The binder in this study covers a largely helical surface toward the C-terminal end of a Tyr recombinase domain-containing protein from Armillaria. Aromatic and aliphatic side chains fill the middle of this surface, and charged residues lie around it. The target sequence may represent just one domain of the protein.

Target sequence: MAPPSTKAPRMPVTEKHIASLRSHLDLNDPFDAAVWAVATIAWHGCARLGELLPSQSKPFNTSRNVYRACPRKSGIASNGYEWINLFIPYTKTKKFRGDWISLTSTNDVSDPIHALQNHLNINNDLPSEAPLFAYSLSSSSWGKLSKEAFLARCAQIWALDDLDAASGHSFRIGGTTYLLLLGVDPWVVMKQGRWSSKAFLLYWRKVEEILPLFIGDAMDKFTSIKNAVSRLGSL

The starting design is an 80-residue minibinder with three helices and a long acidic loop between the second and third.

Starting sequence: SLRRVARRYLRTPKGKLLLKRLREFRAVIRKVREYYGDGDDVDDDSEENSNPELEAEFFAALDEFAAAFREYLAVLEAAQ

This is the structural model for those sequences.
């Protein structure tokens, strides 16, 4: 939870929010496996939810929505870390040129590559043109995971742990903020989140109130961030 | 404790530099708010109302703050 003076709109998704999801989601359940994959990819990949999930009210469309057979690149970096780049067919700024979400193994329980692998293993009998995060139903049918259904599941879980609900872009903002708190070079963070210079500059308007918490004066108010830094202490 | 290490560091010349860079960066963020307002237009990727001079000033201040912040984090990590 943010400090007492920080009940602000558009709270970022924090490590505490991610840990809450991990503790309550059943990763052997088709729906929850998909939810976990989306949450970790959006957070670590600094993605907009609309880039990963169709809206409930619009038909799924492979020219605009990520699907099972979407291009992917993968490998192992020289430092031994697995990576995956996921193609996004349509973005607000690049339109139908698309863009790529970059994911690197975190080697912890929130690892987005392992979460994606688990989702695809659990939800393995779906057509190549189905949504990437479609989930199996009891017969040979499948369901569309919408942005709305995803956020509803997250909010349900966060309520169990007395955490504030987050909006759709709060995963992108939260992932960006998380990387900055870990000390990742801001230029690398900009590239990771595919932020234009203007958008990144505008992002800082929204987090300025928490900027002193990077320094010791309010460090106790972000215990979850300090715990993340401590756990990732190799950084 | 890490809190005590952090407070001790902030009283050193490098810690004072970090705090100076923080104040300078916050001042530039205020200029951003003056130019763009406080609206809900976060994640606006358009080039509408672009301001290259302000962007250059912003990234220069961010670079200086980030460098000082990384030194601070290295001190905290070494103390674990």
């Amino acid at each position: 939870m943010a400090p007492p003076s920080t009940k602000a709109p558009r709270m970022p998704v924090t490590e505490k929010h991610i840990a809450s999801l991990r503790s309550h989601l059943d990763l052997n359940d088709p729906f929850d496996a998909a939810v976990w994959a989306v949450a970790t990819i959006a957070w670590h990949g600094c993605a907009r939810l609309g880039e990963l999930l169709p809206s409930q009210s619009k038909p799924f469309n492979t020219s605009r929505n990520v699907y099972r057979a979407c291009p992917r690149k993968s490998g192992i970096a020289s430092n031994g870390y697995e990576w995956i780049n996921l193609f996004i067919p349509y973005t607000k700024t690049k339109k139908f040129r698309g863009d790529w979400i970059s994911l690197t193994s975190t080697n912890d329980v929130s690892d987005p590559i392992h979460a994606l692998q688990n989702h695809l293993n659990i939800n393995n009998d779906l057509p190549s043109e189905a949504p990437l995060f479609a989930y199996s139903l009891s017969s040979s049918s499948w369901g569309k995971l919408s942005k709305e259904a995803f956020l509803a599941r997250c909010a349900q879980i966060w309520a169990l742990d007395d955490l504030d609900a987050a909006s759709g872009h709060s995963f992108r903002i939260g992932g960006t903020t998380y990387l900055l708190l870990l000390g990742v070079d801001p230029w690398v963070v900009m590239k990771q989140g595919r932020w234009s210079s203007k958008a990144f500059l505008l992002y800082w308007r929204k987090v300025e109130e928490i900027l002193p918490l990077f320094i010791g004066d309010a460090m106790d108010k972000f215990t979850s961030i300090k715990n993340a830094v401590s756990r990732l202490g190799s950084l | 404790s890490l809190r005590r290490v952090a407070r001790r560091y902030l009283r050193t010349p490098k810690g004072k530099l970090l705090l100076k860079r923080l104040r300078e960066f916050r001042a530039v963020i205020r200029k951003v708010r003056e130019y763009y307002g406080d609206g809900d237009d976060v994640d606006d990727d358009s080039e509408e109302n672009s301001n290259p001079e302000l962007e250059a000033e912003f990234f220069a201040a961010l670079d200086e703050f980030a460098a000082a912040f990384r030194e601070y984090l290295a001190v905290l990590e070494a103390a674990q």

All structures and changes in binding described here come from computation, not from measurement. Each variant is made from the incumbent, the best design so far, and is compared with it.

## Variant 1: positions 59 and 66

What happens when the binder's third helix takes both F59->Y and A66->F?

Result: Predicted binding is improved. Binder F59 lies against target W187, M190, S197 and F200. Tyrosine keeps these neighbours, reaches L201 and forms a hydrogen bond to the backbone of S197. Binder A66 touches only target P186, whereas phenylalanine also reaches L180, W204 and F214, apparently filling hydrophobic space that a methyl group leaves empty. Elsewhere, binder D44 loses its salt bridge to target K198.

Either mutation could account for the gain, and neither is tested alone. Both are carried forward in the new incumbent.

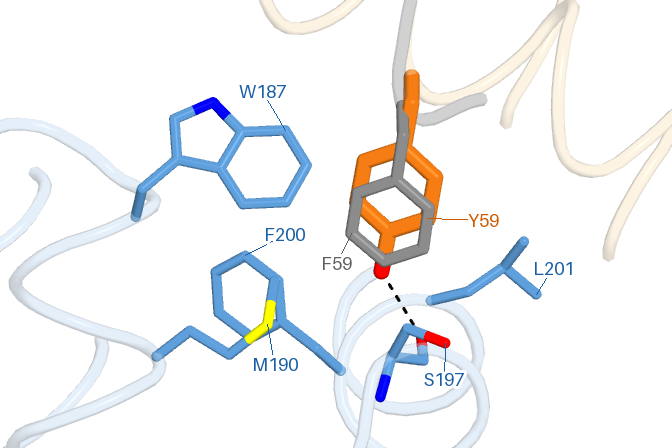
F59->Y beside target W187, M190, S197, F200 and L201, with the old side chain in gray, the new one in orange and target residues in blue. Each close-up shows one of several predicted models, with close polar atoms joined by dashes; only those that persist from model to model count as bonds in the text.

## Variant 2: positions 3 and 62

How does the binder fare with R3->H in its first helix and L62->W in its third?

Result: Predicted binding is greatly reduced. In the incumbent, binder R3 touches target M219 and forms a salt bridge with D220, while binder L62 nestles against target P186 and W204. The variant cannot be placed reliably on the target, so its new contacts are unknown. Tryptophan may be too bulky for the leucine's place, though the paired change cannot establish that. The incumbent stays.

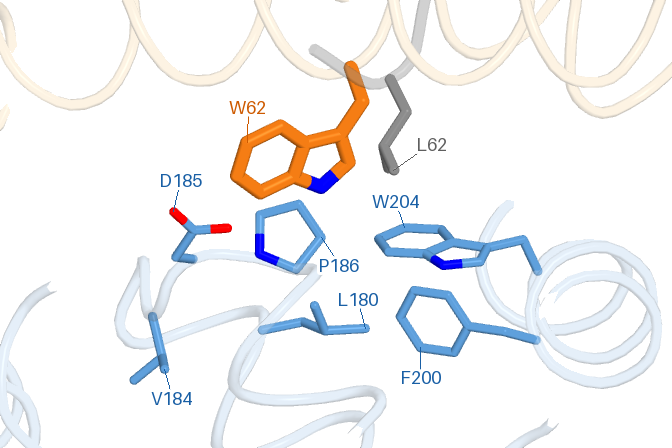
L62->W with target L180, V184, D185, P186, F200 and W204.

## Variant 3: position 80

What does Q80->M do at the binder's C-terminus?

Result: Predicted binding is essentially unchanged. The glutamine rests against target F222, and methionine keeps that contact while extending to K226. A nonpolar side chain is a reasonable partner for an aromatic ring, but a mobile chain end probably gains little from it. The mutation is not kept.

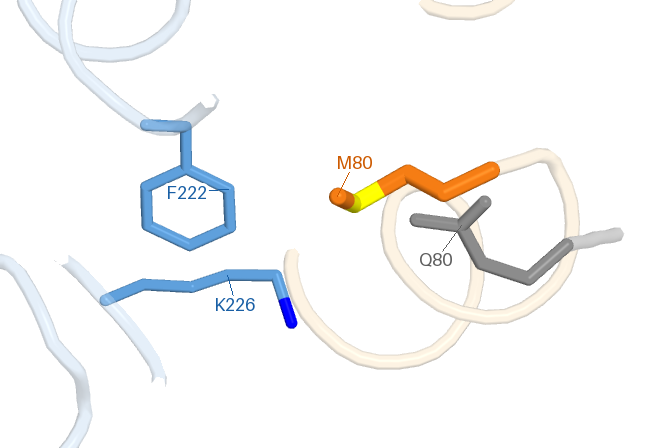
Q80->M near target F222 and K226.

## Variant 4: position 39

What is the effect of G39->L in the binder's long loop?

Result: The prediction shows no real change in binding. The glycine only grazes target R205 and K206. With leucine, the binder backbone at this position makes a hydrogen bond to R205. The new hydrophobic side chain finds no close partner of its own in this charged region, which may explain why it adds nothing. Glycine is retained.

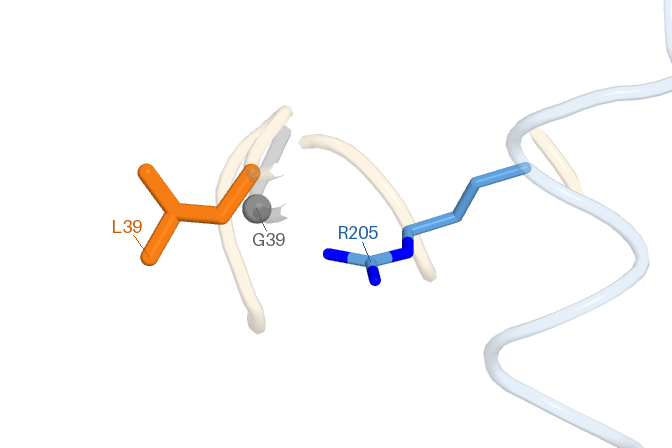
G39->L next to target R205.

## Variant 5: positions 36 and 62

What follows from combining Y36->R in the binder's second helix with L62->A in its third?

Result: There is a large reduction in predicted binding. In the incumbent, binder Y36 lies across target K198, L201 and L202, and binder L62 meets target P186 and W204. No dependable bound arrangement emerges for the variant. Trading a ring for a positive charge and trimming leucine to a methyl group could each weaken the hydrophobic contact, and this variant cannot separate them. Both mutations are discarded.

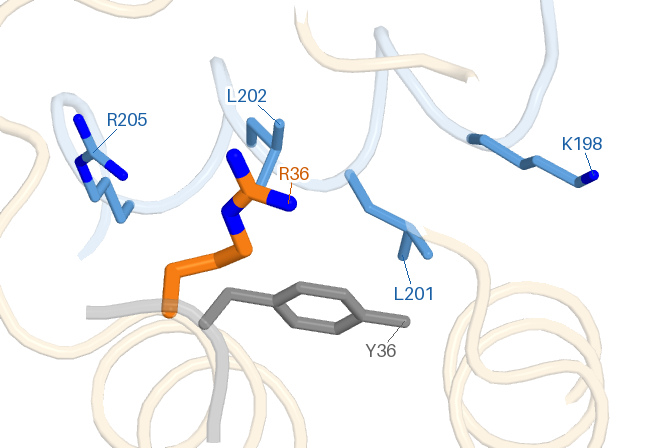
Y36->R with target K198, L201, L202 and R205.

## Variant 6: position 77

Does E77->Q, late in the binder's third helix, make a difference?

Result: Predicted binding stays about where it was. The glutamate touches target F222 and forms a salt bridge with K226, while the uncharged glutamine merely brushes I225 and K226. In the loop, binder V42 loses contact with target W195 and K206, and binder D43 loses its salt bridge to target R172. These peripheral interactions seem to contribute little, perhaps because water competes well for exposed charges. The incumbent is kept.

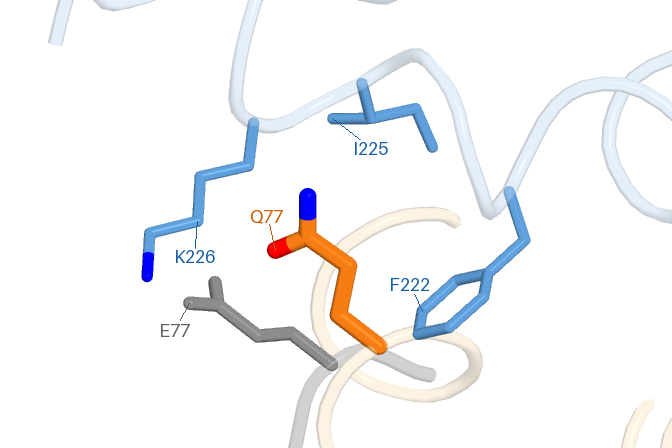
E77->Q near target F222, I225 and K226.

## Variant 7: position 29

How does the design respond to I29->T in the binder's second helix?

Result: Predicted binding is sharply reduced. Isoleucine contacts target W204 and E208, but threonine reaches only E208. Among other shifts, binder R30 loses its salt bridge to target E208. Threonine is branched like isoleucine but is smaller and polar, so the likely cost is the loss of hydrophobic cover over the target tryptophan. Isoleucine remains in place.

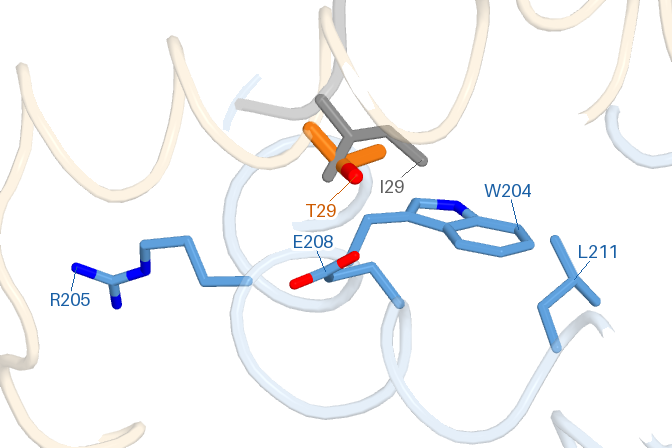
I29->T with target W204, R205, E208 and L211.

## Variant 8: positions 3 and 69

What comes of R3->V in the binder's first helix together with F69->L in its third?

Result: The pair leaves predicted binding roughly unchanged. Valine at binder position 3 keeps the contact with target M219 but cannot form the salt bridge to D220. Binder F69 touches target G183, F214 and A218, and the smaller leucine retains only F214. Neither the salt bridge nor the ring appears essential, although opposing effects of the mutations could cancel. Neither is adopted.

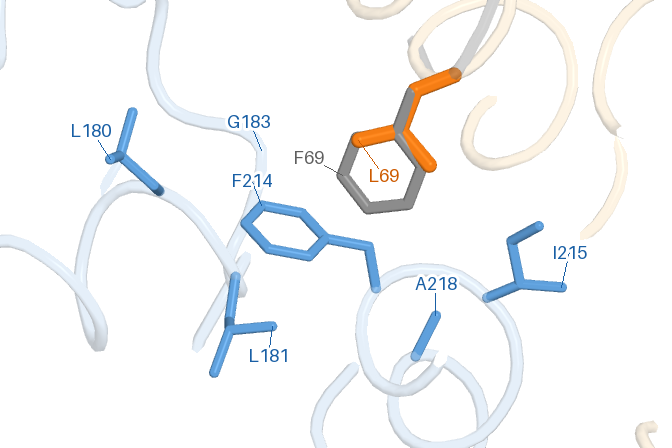
F69->L with target L180, L181, G183, F214, I215 and A218.

## Variant 9: position 69

What does the single mutation F69->M do in the binder's third helix?

Result: Predicted binding is reduced. Methionine stays against target F214 and gives up the phenylalanine's contacts with G183 and A218. Leucine loses the same contacts in the previous variant without an evident penalty, albeit alongside R3->V, so the contacts alone do not explain this outcome. The incumbent stands.

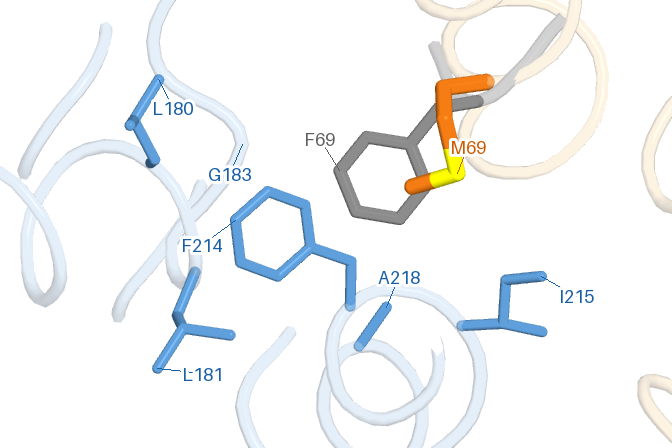
F69->M with target L180, L181, G183, F214, I215 and A218.

## Variant 10: position 69

And what does F69->R do at the same binder position?

Result: This mutation improves predicted binding. Arginine also gives up target G183 and A218 and stays against F214, but it adds hydrogen bonds to the backbone of target L180, L181 and F214. Nearby, binder R70 gains a salt bridge to target D185, and binder D63 settles against target W187.

The target residues around position 69 are largely nonpolar, yet their backbone carbonyls can accept hydrogen bonds. Arginine's long stem can lie along the F214 ring while its tip donates to those carbonyls. Phenylalanine, leucine and methionine side chains cannot donate in this way, which plausibly explains the advantage. R69 joins Y59 and F66 in the new incumbent.

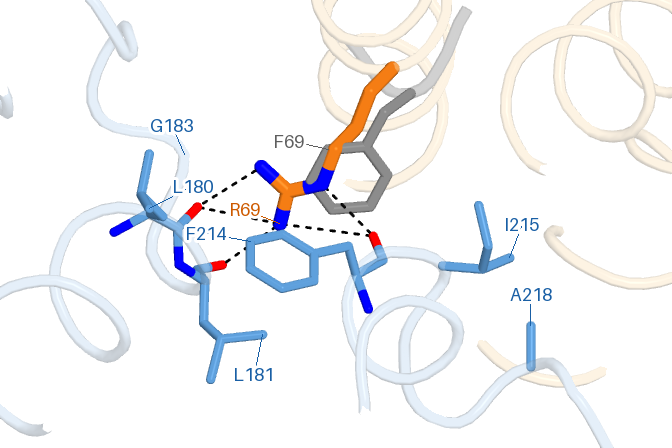
F69->R with target L180, L181, G183, F214, I215 and A218.

## Variant 11: position 36

What happens when the binder's second helix takes Y36->R alone?

Result: Predicted binding is reduced by a wide margin. Tyrosine spans target K198, L201 and L202, whereas arginine touches only L202. In the loop, binder D45 loses contact with target T93, and the backbone of binder S46 loses its hydrogen bond to target K198.

A broad ring probably suits the leucines and the lysine's hydrocarbon stem better than a positive charge placed near target K198 and R205. This mutation may be enough to explain the loss in variant 5, leaving the effect of L62->A unknown. Tyrosine stays.

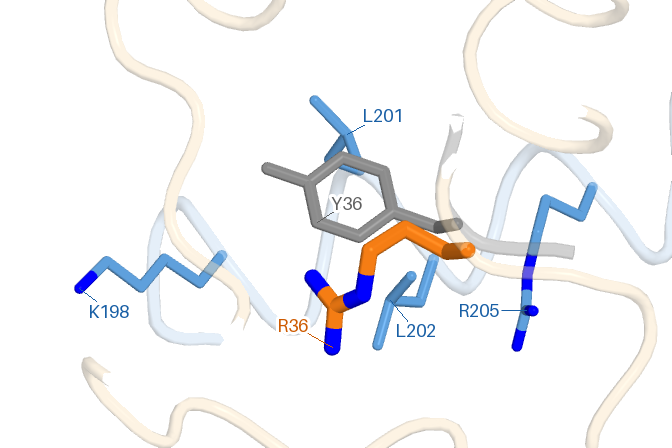
Y36->R beside target K198, L201, L202 and R205.

## Variant 12: position 3

What is the outcome of R3->A near the binder's N-terminus?

Result: No meaningful change in binding is predicted. In this incumbent, the arginine only skims target D217, A218 and D220, and alanine has no consistent contact with the target. Together with R3->V, this suggests that position 3 matters little. It also points to L62->W as the likelier cause of the loss in variant 2, although histidine is never tested alone. The incumbent is retained.

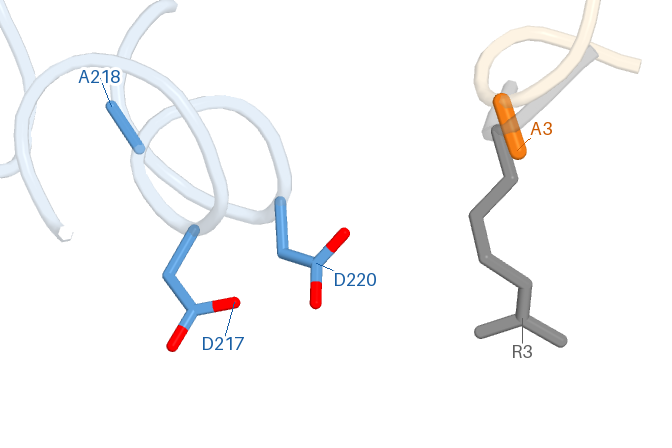
R3->A near target D217, A218 and D220.

## Variant 13: position 44

How does D44->L in the binder's long loop affect the design?

Result: The mutation reduces predicted binding. The aspartate makes only glancing contact with target A199, while leucine lies against target L202. At the same time, the backbone of binder G39 loses its hydrogen bond to target K206, and binder D45 parts from target T93. The new hydrophobic contact may come at the price of a rearranged loop and one less negative charge near a basic surface. Aspartate is kept.

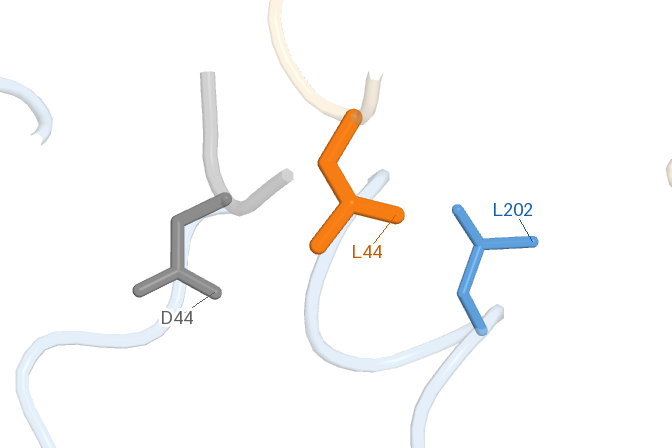
D44->L near target L202, with the old binder laid onto the new pose.

## Variant 14: position 40

What does D40->E, also in the binder's long loop, change?

Result: Predicted binding is effectively the same. Aspartate lies against target R10 and forms salt bridges with R10 and K206. The longer glutamate loses the snug fit against R10 but keeps both bridges, and binder D44 gains one to target K198. The site seems to accept either acid, probably because the target's flexible basic side chains can adjust. The mutation is not carried forward.

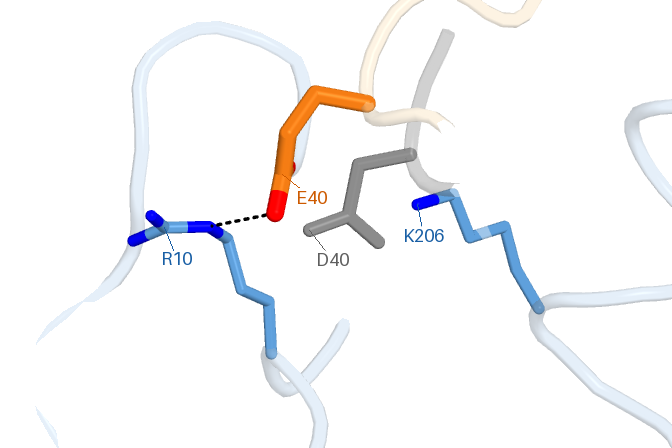
D40->E with target R10 and K206.

## Variant 15: positions 7 and 10

What happens with R7->Q and L10->G together in the binder's first helix?

Result: Predicted binding is reduced. Neither arginine nor glutamine at binder position 7 has a lasting target contact. Binder L10 rests on target I215, and glycine loses that contact. Binder V5 and Y9 now meet target I215, while binder Y72 loses both its side-chain contact and its hydrogen bond to that residue's backbone.

Glycine removes a hydrophobic side chain and tends to destabilize helices, so it may let the first helix shift. That makes L10->G the likelier cause, but the pair is not separated. Both mutations are dropped.

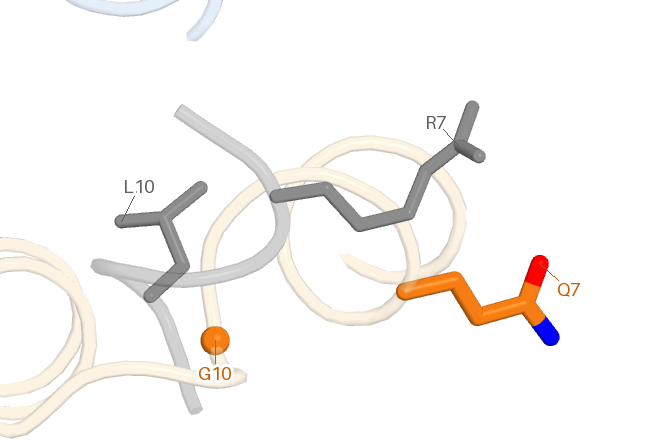
L10->G and R7->Q, with the old binder laid onto the new pose and no target residue close enough to be drawn.

## The best design

The best design overall is variant 10, which carries F59->Y, A66->F and F69->R. Its predicted binding is greatly improved over the starting design, and its interface is modelled with confidence.

Final sequence: SLRRVARRYLRTPKGKLLLKRLREFRAVIRKVREYYGDGDDVDDDSEENSNPELEAEFYAALDEFFAARREYLAVLEAAQ

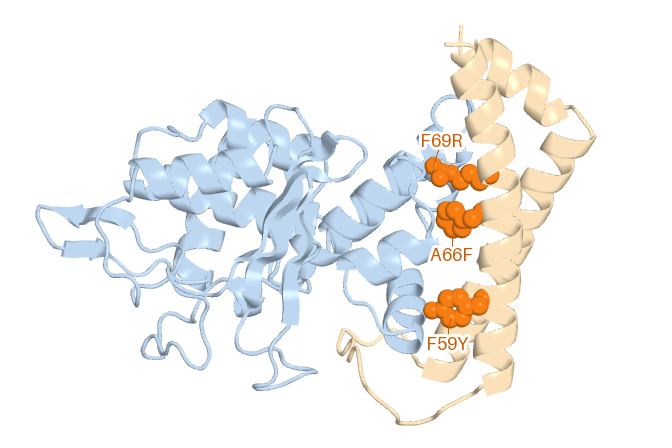
The whole final complex, with the target in pale blue, the binder in pale orange and the side chains that differ from the start as orange spheres.

## What this target wants from a binder

The predictions favor a hydrophobic core built from the binder's second and third helices and centred on target W204, which binder F25, I29, F58, L62 and F66 all contact. The clearest single-mutation evidence supports isoleucine at 29, covering that tryptophan, and tyrosine at 36, lying across target K198, L201 and L202. Leucine is the safest choice at 62 and at 10, though both are tested only in pairs. Aromatic side chains at 59 and 66 are favored together, with tyrosine bonding to the backbone of target S197 and phenylalanine reaching target L180 and F214.

At binder position 69, the predictions prefer arginine, which can lie against target F214 while donating hydrogen bonds to the target backbone. In the loop, they accept either acid at 40, facing target R10 and K206, and favor aspartate over leucine at 44. Binder positions 3, 39, 77 and 80 appear to tolerate some change without benefiting from it.

The changes to avoid, as predicted, are a small polar residue at 29, arginine at 36, methionine at 69 and leucine at 44, and probably also tryptophan at 62 and glycine at 10. Extra hydrophobic surface at the edges brings no predicted gain in these variants, so the stronger approach appears to be keeping the core covered and supplying hydrogen bonds where the target backbone is within reach.